# Designing a minibinder for a bacterial PilZ domain protein

The target, a PilZ domain protein: MKKDLTICFRTSDDLRTSLEKIAADERRSLSSIIETILYDFLKQKKALQSLKKERRRYPRKPVSFPTFVYKNGSEEQALQPGTIVDISLGGVRILIPYDAKIDEAAGIGTLFTLPNEKIPLKIQCAINRVIPAEENIKEVGASFIDSDFASYQKLQNYLIQ

The starting binder: DLKRRVVRIRFTLKRERQNGKRIDIIESALYDPDGNLIEQYGFFLPPKNPEELFRMFRSTARELKALFKFVLKEYGIDDFRVEIEFED

The predicted pose of the binder on its target:
């Protein structure tokens, strides 16, 4: 995503001082902190979600599934732990450490186990967005690219419940 | 390095504070036969009240056991012990 636009606004001394202190304490720039807040606001209002018709075609289920995230086609590299917090037939929302290295252009593989299943699902994904969530945590929104028929059926059965 | 022989995995619920906010993590620690730490992974948990947190930890630990079984099978490791521990 290109960051080539600037937003300016007036604010109170109290607000600016508070934000500067938070940024300094977290060793982040003021603009980084503000951008996180703005993205959280947009997420809460679902403004970014309104641009994706596919969400309405796939019911989303809040979950807490541990997952390993890895580079597509690379099983050797260090497995990146993550947590799936939202899942549909079309994709997932995953929490990972803020400093985790992911190649947005290459996409990711996910490995996770559905409840009452013994064998994890391994599903390839394209990355749609990477948004700051909490301090030291970022959220990856990913769309499923490819999955085998059995994995699709298991996921569909889970989501209908 | 998962090439080393893992014989024990410990899941620990850790509760951390960062900037006044509580972050709950399942720490997964993998040990060799000599008790040396091979690898350690942290999995964030969504914020929950204490009662739901314990329930979520136990269910997530079962899912983690299955996940590690699958991953370690690729290294020929299928004989390991899982321990679940609660950190104060």
């Amino acid at each position: 995503m290109k960051k080539d636009l600037t937003i300016c606004f007036r604010t109170s001394d109290d607000l600016r001082t508070s934000l500067e202190k938070i940024a300094a304490d977290e060793r982040r720039s003021l603009s980084s902190i503000i951008e996180t807040i703005l993205y959280d606001f947009l997420k809460q209002k679902k403004a970014l979600q309104s641009l994706k018709k596919e969400r309405r075609r796939y019911p989303r289920k809040p979950v807490s599934f541990p997952t390993f995230v890895y580079k597509n086609g690379s099983e050797e590299q260090a497995l990146q732990p993550g947590t799936i917090v939202d899942i549909s037939l079309g994709g997932v929302r995953i929490l990972i450490p803020y400093d985790a290295k992911i190649d947005e252009a290459a996409g990711i593989g996910t490995l996770f186990t559905l409840p009452n299943e013994k064998i994890p699902l391994k599903i390839q994904c394209a990355i749609n967005r990477v948004i700051p969530a909490e301090e030291n945590i970022k959220e990856v929104g990913a769309s499923f690219i490819d999955s085998d028929f059995a994995s699709y059926q298991k996921l569909q059965n889970y989501l209908i419940q | 390095d998962l090439k080393r022989r893992v014989v024990r995995i410990r899941f620990t619920l850790k509760r951390e504070r960062q900037n006044g906010k509580r972050i709950d993590i399942i720490e997964s620690a993998l040990y060799d036969p000599d008790g040396n730490l091979i690898e350690q992974y942290g999995f964030f948990l969504p914020p929950k009240n204490p009662e739901e947190l314990f329930r979520m930890f136990r269910s997530t630990a079962r899912e983690l056991k299955a996940l590690f079984k699958f991953v370690l099978k690729e290294y020929g490791i299928d004989d390991f012990r899982v321990e679940i521990e609660f950190e104060d």

All structures here are computed, and whether a mutation raises or lowers binding is a prediction that no experiment has checked.

## The binder's third strand and helix

What does F43->S + F44->Y + E63->Q + E74->H do to the starting binder?

It is predicted to be very harmful, so the starting design remains the reference, the best design so far. In the binder's third strand, F43 rests against the target's P66, F68 and P81, a nonpolar patch that serine is too small to cover. Y44 keeps a backbone hydrogen bond to the target's T83 but leaves L95, I96 and P97. New contacts from Q63 and H74 in the binder's helix apparently cannot make up for this.

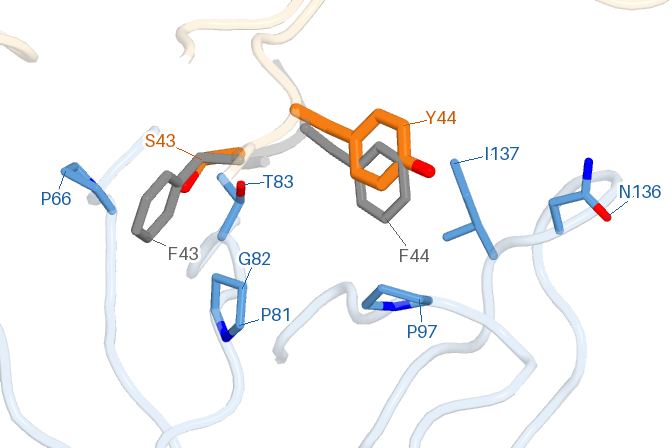
F44->Y and F43->S near the target's P66, P81, T83 and I137, with old side chains gray, new ones orange and target residues blue. Only one of the repeated predictions is pictured each time, with dashes for its possible hydrogen bonds; the text goes by what most predictions agree on, which may be fewer bonds.

How does F43->Y + M56->N + A66->W + V71->I compare?

This variant is predicted to destabilize the complex. Y43 keeps the old ring's contacts and I71 adds the target's L111, but N56 lets go of the target's S64, and bulky W66 meets K118 instead of T113. The binder's F44, P46 and E63 also lose some packing, so no single mutation can be blamed.

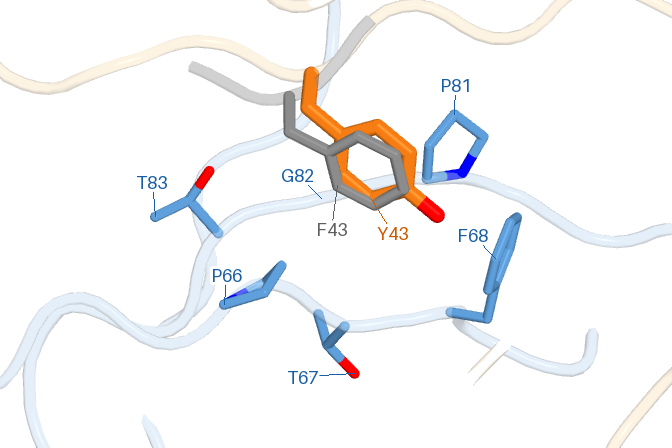
F43->Y beside the target's P66, F68, P81 and G82.

What about Q18->S + N19->D + F44->Y + F70->Y?

The set is predicted to be harmless, but it offers no gain and is not kept. Y44 gives up the target's L95 and I96 while hydrogen bonding to the backbone of N136, and Y70 covers the target's L111 and P120 just as phenylalanine does. S18 bonds to the target's E135, although D19 brings a like charge near that glutamate. Small gains and losses may cancel.

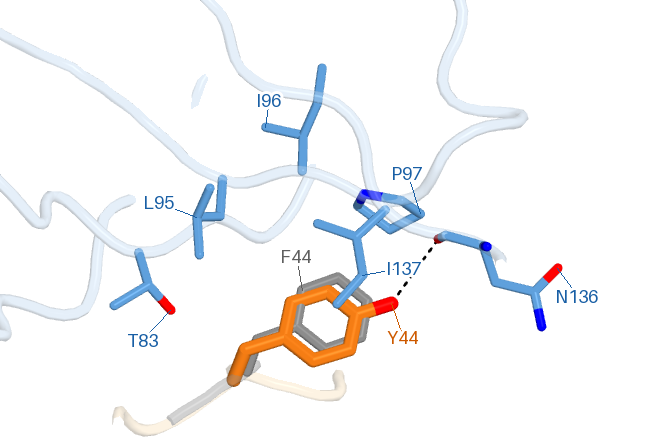
F44->Y among the target's T83, L95, P97, N136 and I137.

What happens with G42->D + E63->Q?

The pair is predicted to be helpful and becomes the reference. Like the glycine it replaces, D42 only grazes the target's P81. Q63 retains the glutamate's packing on the target's F65 and P66, reaches P115 and hydrogen bonds with T113, while the binder's T60 gains a bond to the backbone of S64. An amide can donate a hydrogen bond to a backbone carbonyl, which a charged carboxylate cannot, making Q63 the likelier contributor.

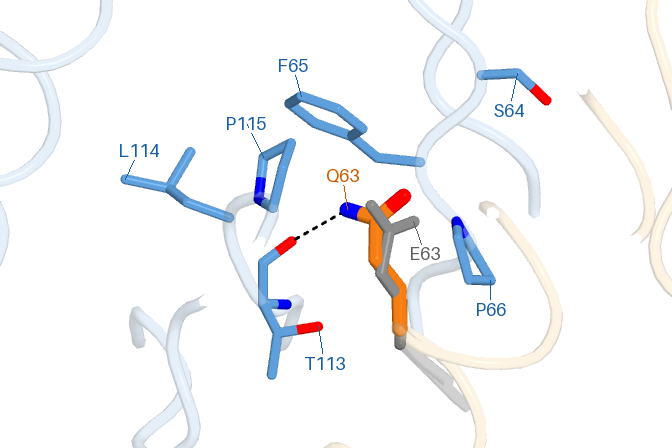
E63->Q beside the target's F65, P66, T113 and P115.

## The middle of the helix and the surrounding loops

How does the binder take N19->Y + K21->I + P46->A + L67->K?

A strong destabilization is predicted, and the model cannot place the variant on the target with confidence. In the reference, L67 lies against the target's T67, F68, L111 and P120, a largely nonpolar site where lysine's charge would be costly. The mutations also remove the side chains that bond to the target's E135 (N19) and form a salt bridge with E134 (K21). Any of these could matter.

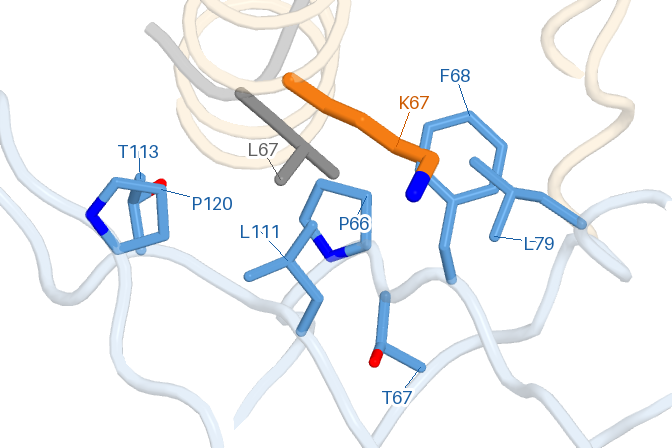
L67->K, laid onto the reference's pose, near the target's T67, F68, L111 and P120.

What follows from N19->Q + F44->E + L67->F + F68->Y?

These mutations are predicted to be severely harmful, leaving no reliable bound structure to inspect. Glutamate would put a charge where the binder's F44 contacts the target's L95, I96, P97 and I137. Larger side chains at binder positions 67 and 68 might also crowd the target's F68.

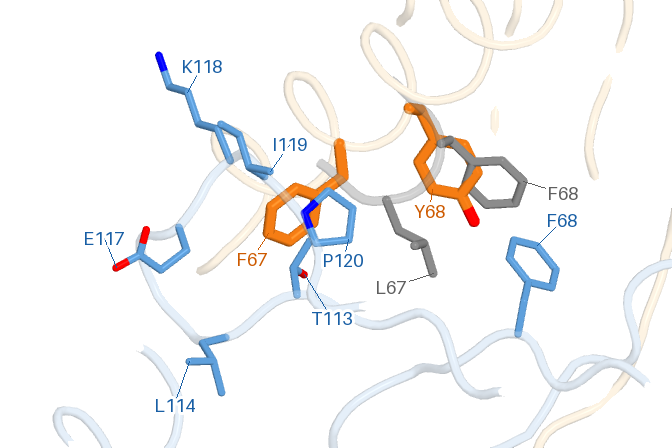
L67->F and F68->Y, laid onto the reference's pose, near the target's F68, T113 and P120.

Where does F44->T + L45->P + L67->I + F70->K lead?

It is predicted to destabilize the complex greatly, and again the binding mode is uncertain. The binder loses the rings that cover the target's L95 and I137 (F44) and its L111 and P120 (F70). Proline may also distort the backbone just after the third strand. Amid so much change, the effect of I67 cannot be read.

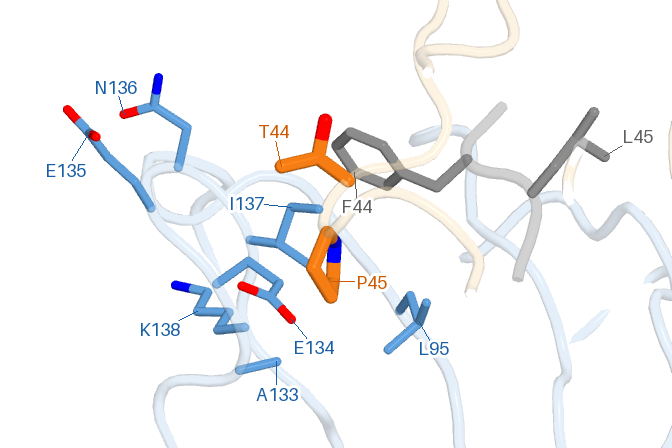
F44->T and L45->P, laid onto the reference's pose, near the target's L95, N136 and I137.

What is the effect of N19->G + A29->S + Q63->L + F70->Y?

The variant is predicted to be harmless without improving on the reference. L63 cannot make glutamine's side-chain hydrogen bond, yet it packs against the target's F65, P66, T113 and P115, so an uncharged side chain may be the main need here. G19 bonds to the target's E135 through its backbone, Y70 keeps the old contacts, and S29 makes no lasting ones.

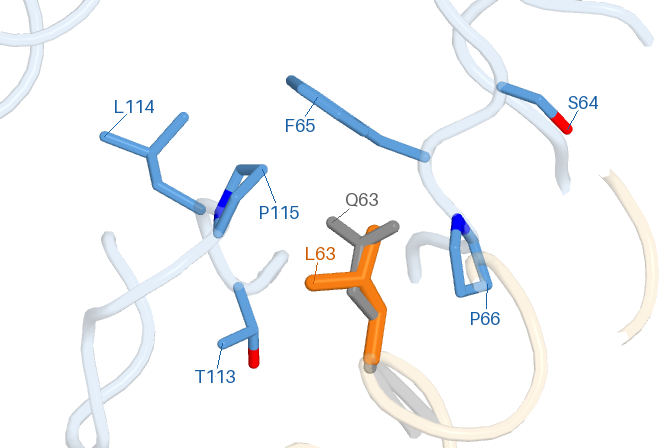
Q63->L beside the target's F65, P66, T113 and P115.

## The surface from the target's S64 to P120

What comes of F44->W + M56->H?

Together they are predicted to leave stability about where it is, and the reference stands. W44 holds the backbone bond to the target's T83 and still covers L95 and I137, though not I96 or P97. H56 replaces methionine's packing on the target's S64 with a hydrogen bond. The binder's T60 and Q63 lose some contacts at no evident cost.

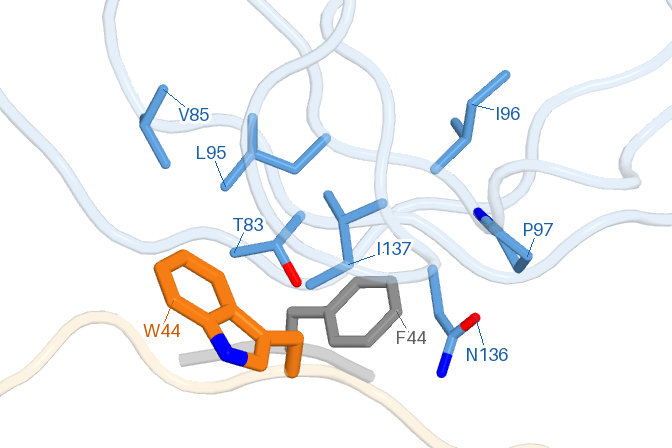
F44->W among the target's T83, L95, P97 and I137.

How does Y41->F + Q63->E fare?

The prediction is that it is harmful. F41 sits on the target's F68 and P81 as tyrosine does, whereas E63 loses the hydrogen bonds to T113 and the contact with P115. This mirrors the earlier gain with glutamine and suggests that a negative charge suits the spot poorly, although the missing hydroxyl at binder position 41 could contribute.

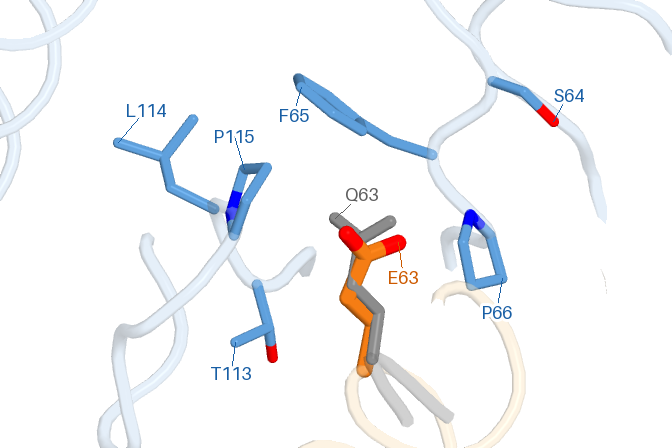
Q63->E beside the target's F65, P66, T113 and P115.

What does Q18->V + I23->Q + L67->I + F70->Y bring?

This combination is predicted to stabilize the complex, and all four mutations pass into the new reference. V18 drops the hydrogen bond to the target's N136, but Q23, in the second strand, supplies one in place of isoleucine's packing on I137. I67 keeps the target's F68 and L111 and exchanges T67 and P120 for P66 and F112, while Y70 still covers L111 and P120. The branched isoleucine may fit this nonpolar site better, but the credit cannot be divided, and the binder's T60 and Q63 lose some contacts.

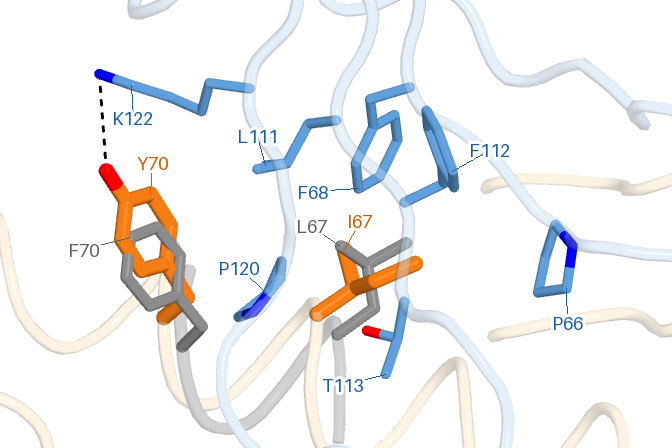
L67->I and F70->Y against the target's P66, F68, L111, F112 and P120.

## The patch around the target's F68 and P81

What is the result of F43->V + M56->T + F68->H + Y75->F?

It is predicted to be highly harmful. V43 reaches the target's P66 but no longer F68 or P81, and T56 hardly meets S64. The binder's H68 still touches the target's F68, with a more polar ring, while F75 has no stable partner. As with serine earlier, a small side chain at binder position 43 probably leaves too much of the patch uncovered.

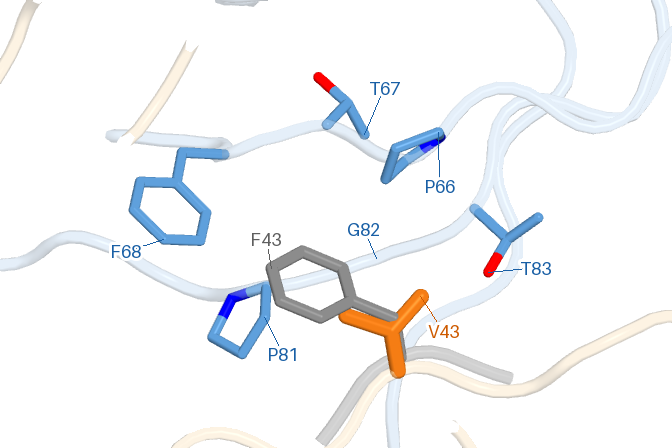
F43->V near the target's P66, F68 and P81.

And Y41->P + Y70->F?

The complex is predicted to be destabilized. P41 touches the target's P81 but loses F68, and proline lacks the backbone NH that strands use to pair. F70 keeps the target's L111 and P120 and adds K122, though the binder's I67 slips off L111. Since both rings at binder position 70 appear in earlier references, the proline is the stronger suspect.

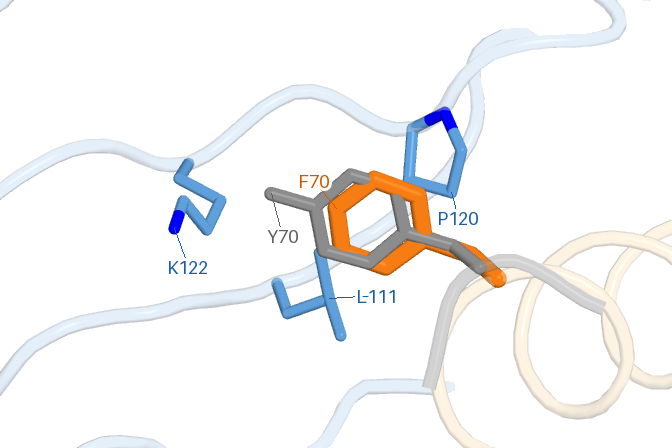
Y70->F beside the target's L111, P120 and K122.

What does Y41->G + Q63->L change?

This pair is predicted to destabilize the complex sharply. Glycine has no side chain to lay across the target's F68 and P81, and its flexibility may loosen the strand, where F44 loses the target's L95. L63 keeps its packing on the target's P66 and T113 without the hydrogen bond. Leucine there is tolerated in an earlier variant, which points toward G41.

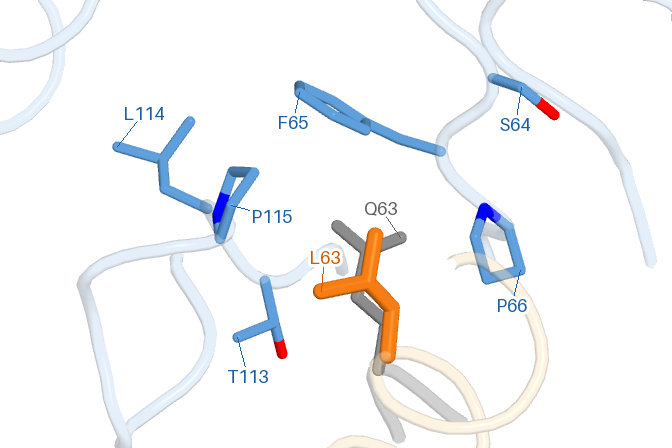
Q63->L beside the target's P66 and T113.

## The binder's N-terminus, strands and helix face

Does K3->F + I26->V make a difference?

The pair is predicted to be harmless, with no benefit, and is set aside. F3, near the binder's N-terminus, only brushes the target's L79, and neither residue at position 26 holds a steady contact. Both sites appear peripheral.

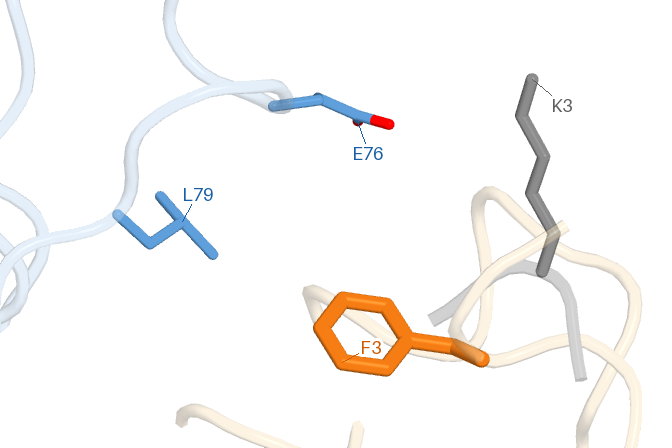
K3->F near the target's E76 and L79.

What about V18->L + N19->K + Y41->V + F44->Y?

These mutations are predicted to be harmful. At the edge, L18 packs on the target's N136 and K19 forms a salt bridge with E135. V41 still touches the target's F68 and P81, but with a smaller surface, and Y44 again leaves L95 and I96. Thinner nonpolar packing may outweigh the edge gains, though the contacts do not settle it.

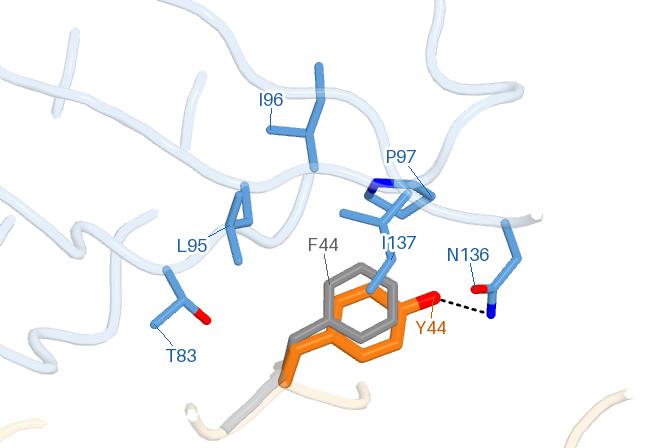
F44->Y among the target's T83, L95, I96, P97 and I137.

How does the complex respond to N19->T + L64->A + I67->H + Y70->H?

It is predicted to be heavily destabilized, with no trustworthy placement of the binder. In the reference, the binder's L64, I67 and Y70 form a helix face covering the target's P66, F68, L111, F112 and P120. Shrinking one and making the others more polar plausibly spoils that match.

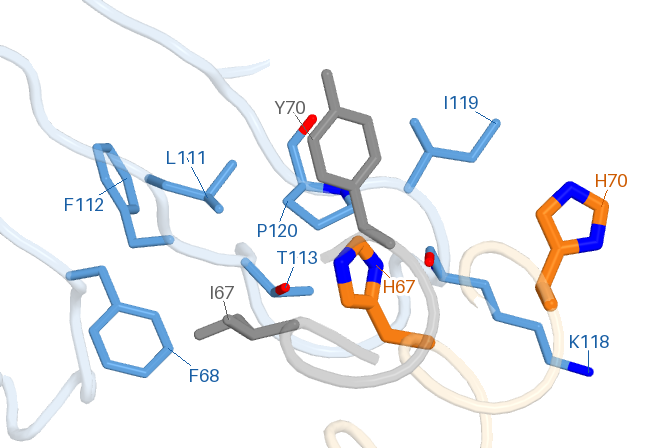
I67->H and Y70->H, laid onto the reference's pose, near the target's F68, L111, F112 and P120.

What does K21->A + F43->Y + F44->Y + Q63->E do?

A large harmful effect is predicted. A21 forfeits the salt bridge with the target's E134, E63 loses T113, and Y44 withdraws from L95 and I96. Y43 retains its packing, but the binder's Q23 and P46 lose the target's N136 and S64. Several separate losses probably add up.

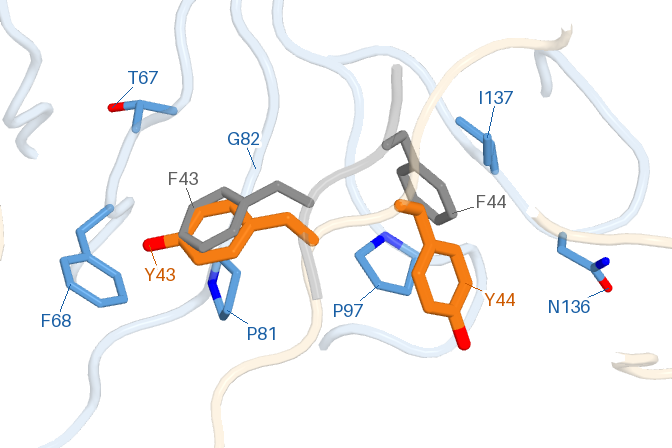
F43->Y and F44->Y near the target's F68, P81, P97 and I137.

## What the target wants from a binder

The best design carries Q18->V + I23->Q + G42->D + E63->Q + L67->I + F70->Y and is predicted to bind far better than the start, with a confidently modelled interface.

Its sequence: DLKRRVVRIRFTLKRERVNGKRQDIIESALYDPDGNLIEQYDFFLPPKNPEELFRMFRSTARQLKAIFKYVLKEYGIDDFRVEIEFED

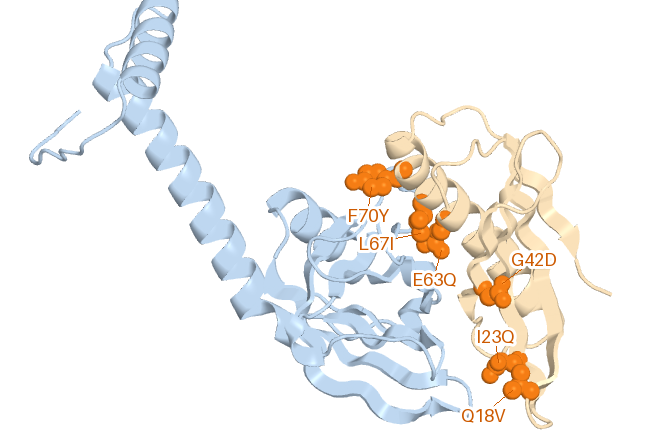
The final complex, with the target pale blue, the binder pale orange and the side chains that differ from the start as orange spheres.

The predictions favor aromatic side chains along the binder's third strand: Y41 and F43 over the target's F68 and P81, and F44 against L95, I96, P97 and I137, with its backbone bonded to T83. Position 44 can accept tyrosine or tryptophan without gain, while every variant that replaces Y41 or F43 does worse.

On the binder's helix, they favor nonpolar L64, I67 and F68, and tyrosine or phenylalanine at 70, covering the target's P66, F68, L111, F112 and P120. Position 63 prefers an uncharged residue, with glutamine able to bond to the backbone of the target's T113. At the edge, the binder's N19, K21 and Q23 pair with the target's E135, E134 and N136, and position 19 tolerates some variety.

The changes to avoid, bearing in mind that all are tested in combination, are small residues or proline in place of the strand's rings, charged or strongly polar side chains on the nonpolar helix face, glutamate at 44 or 63, and the loss of K21.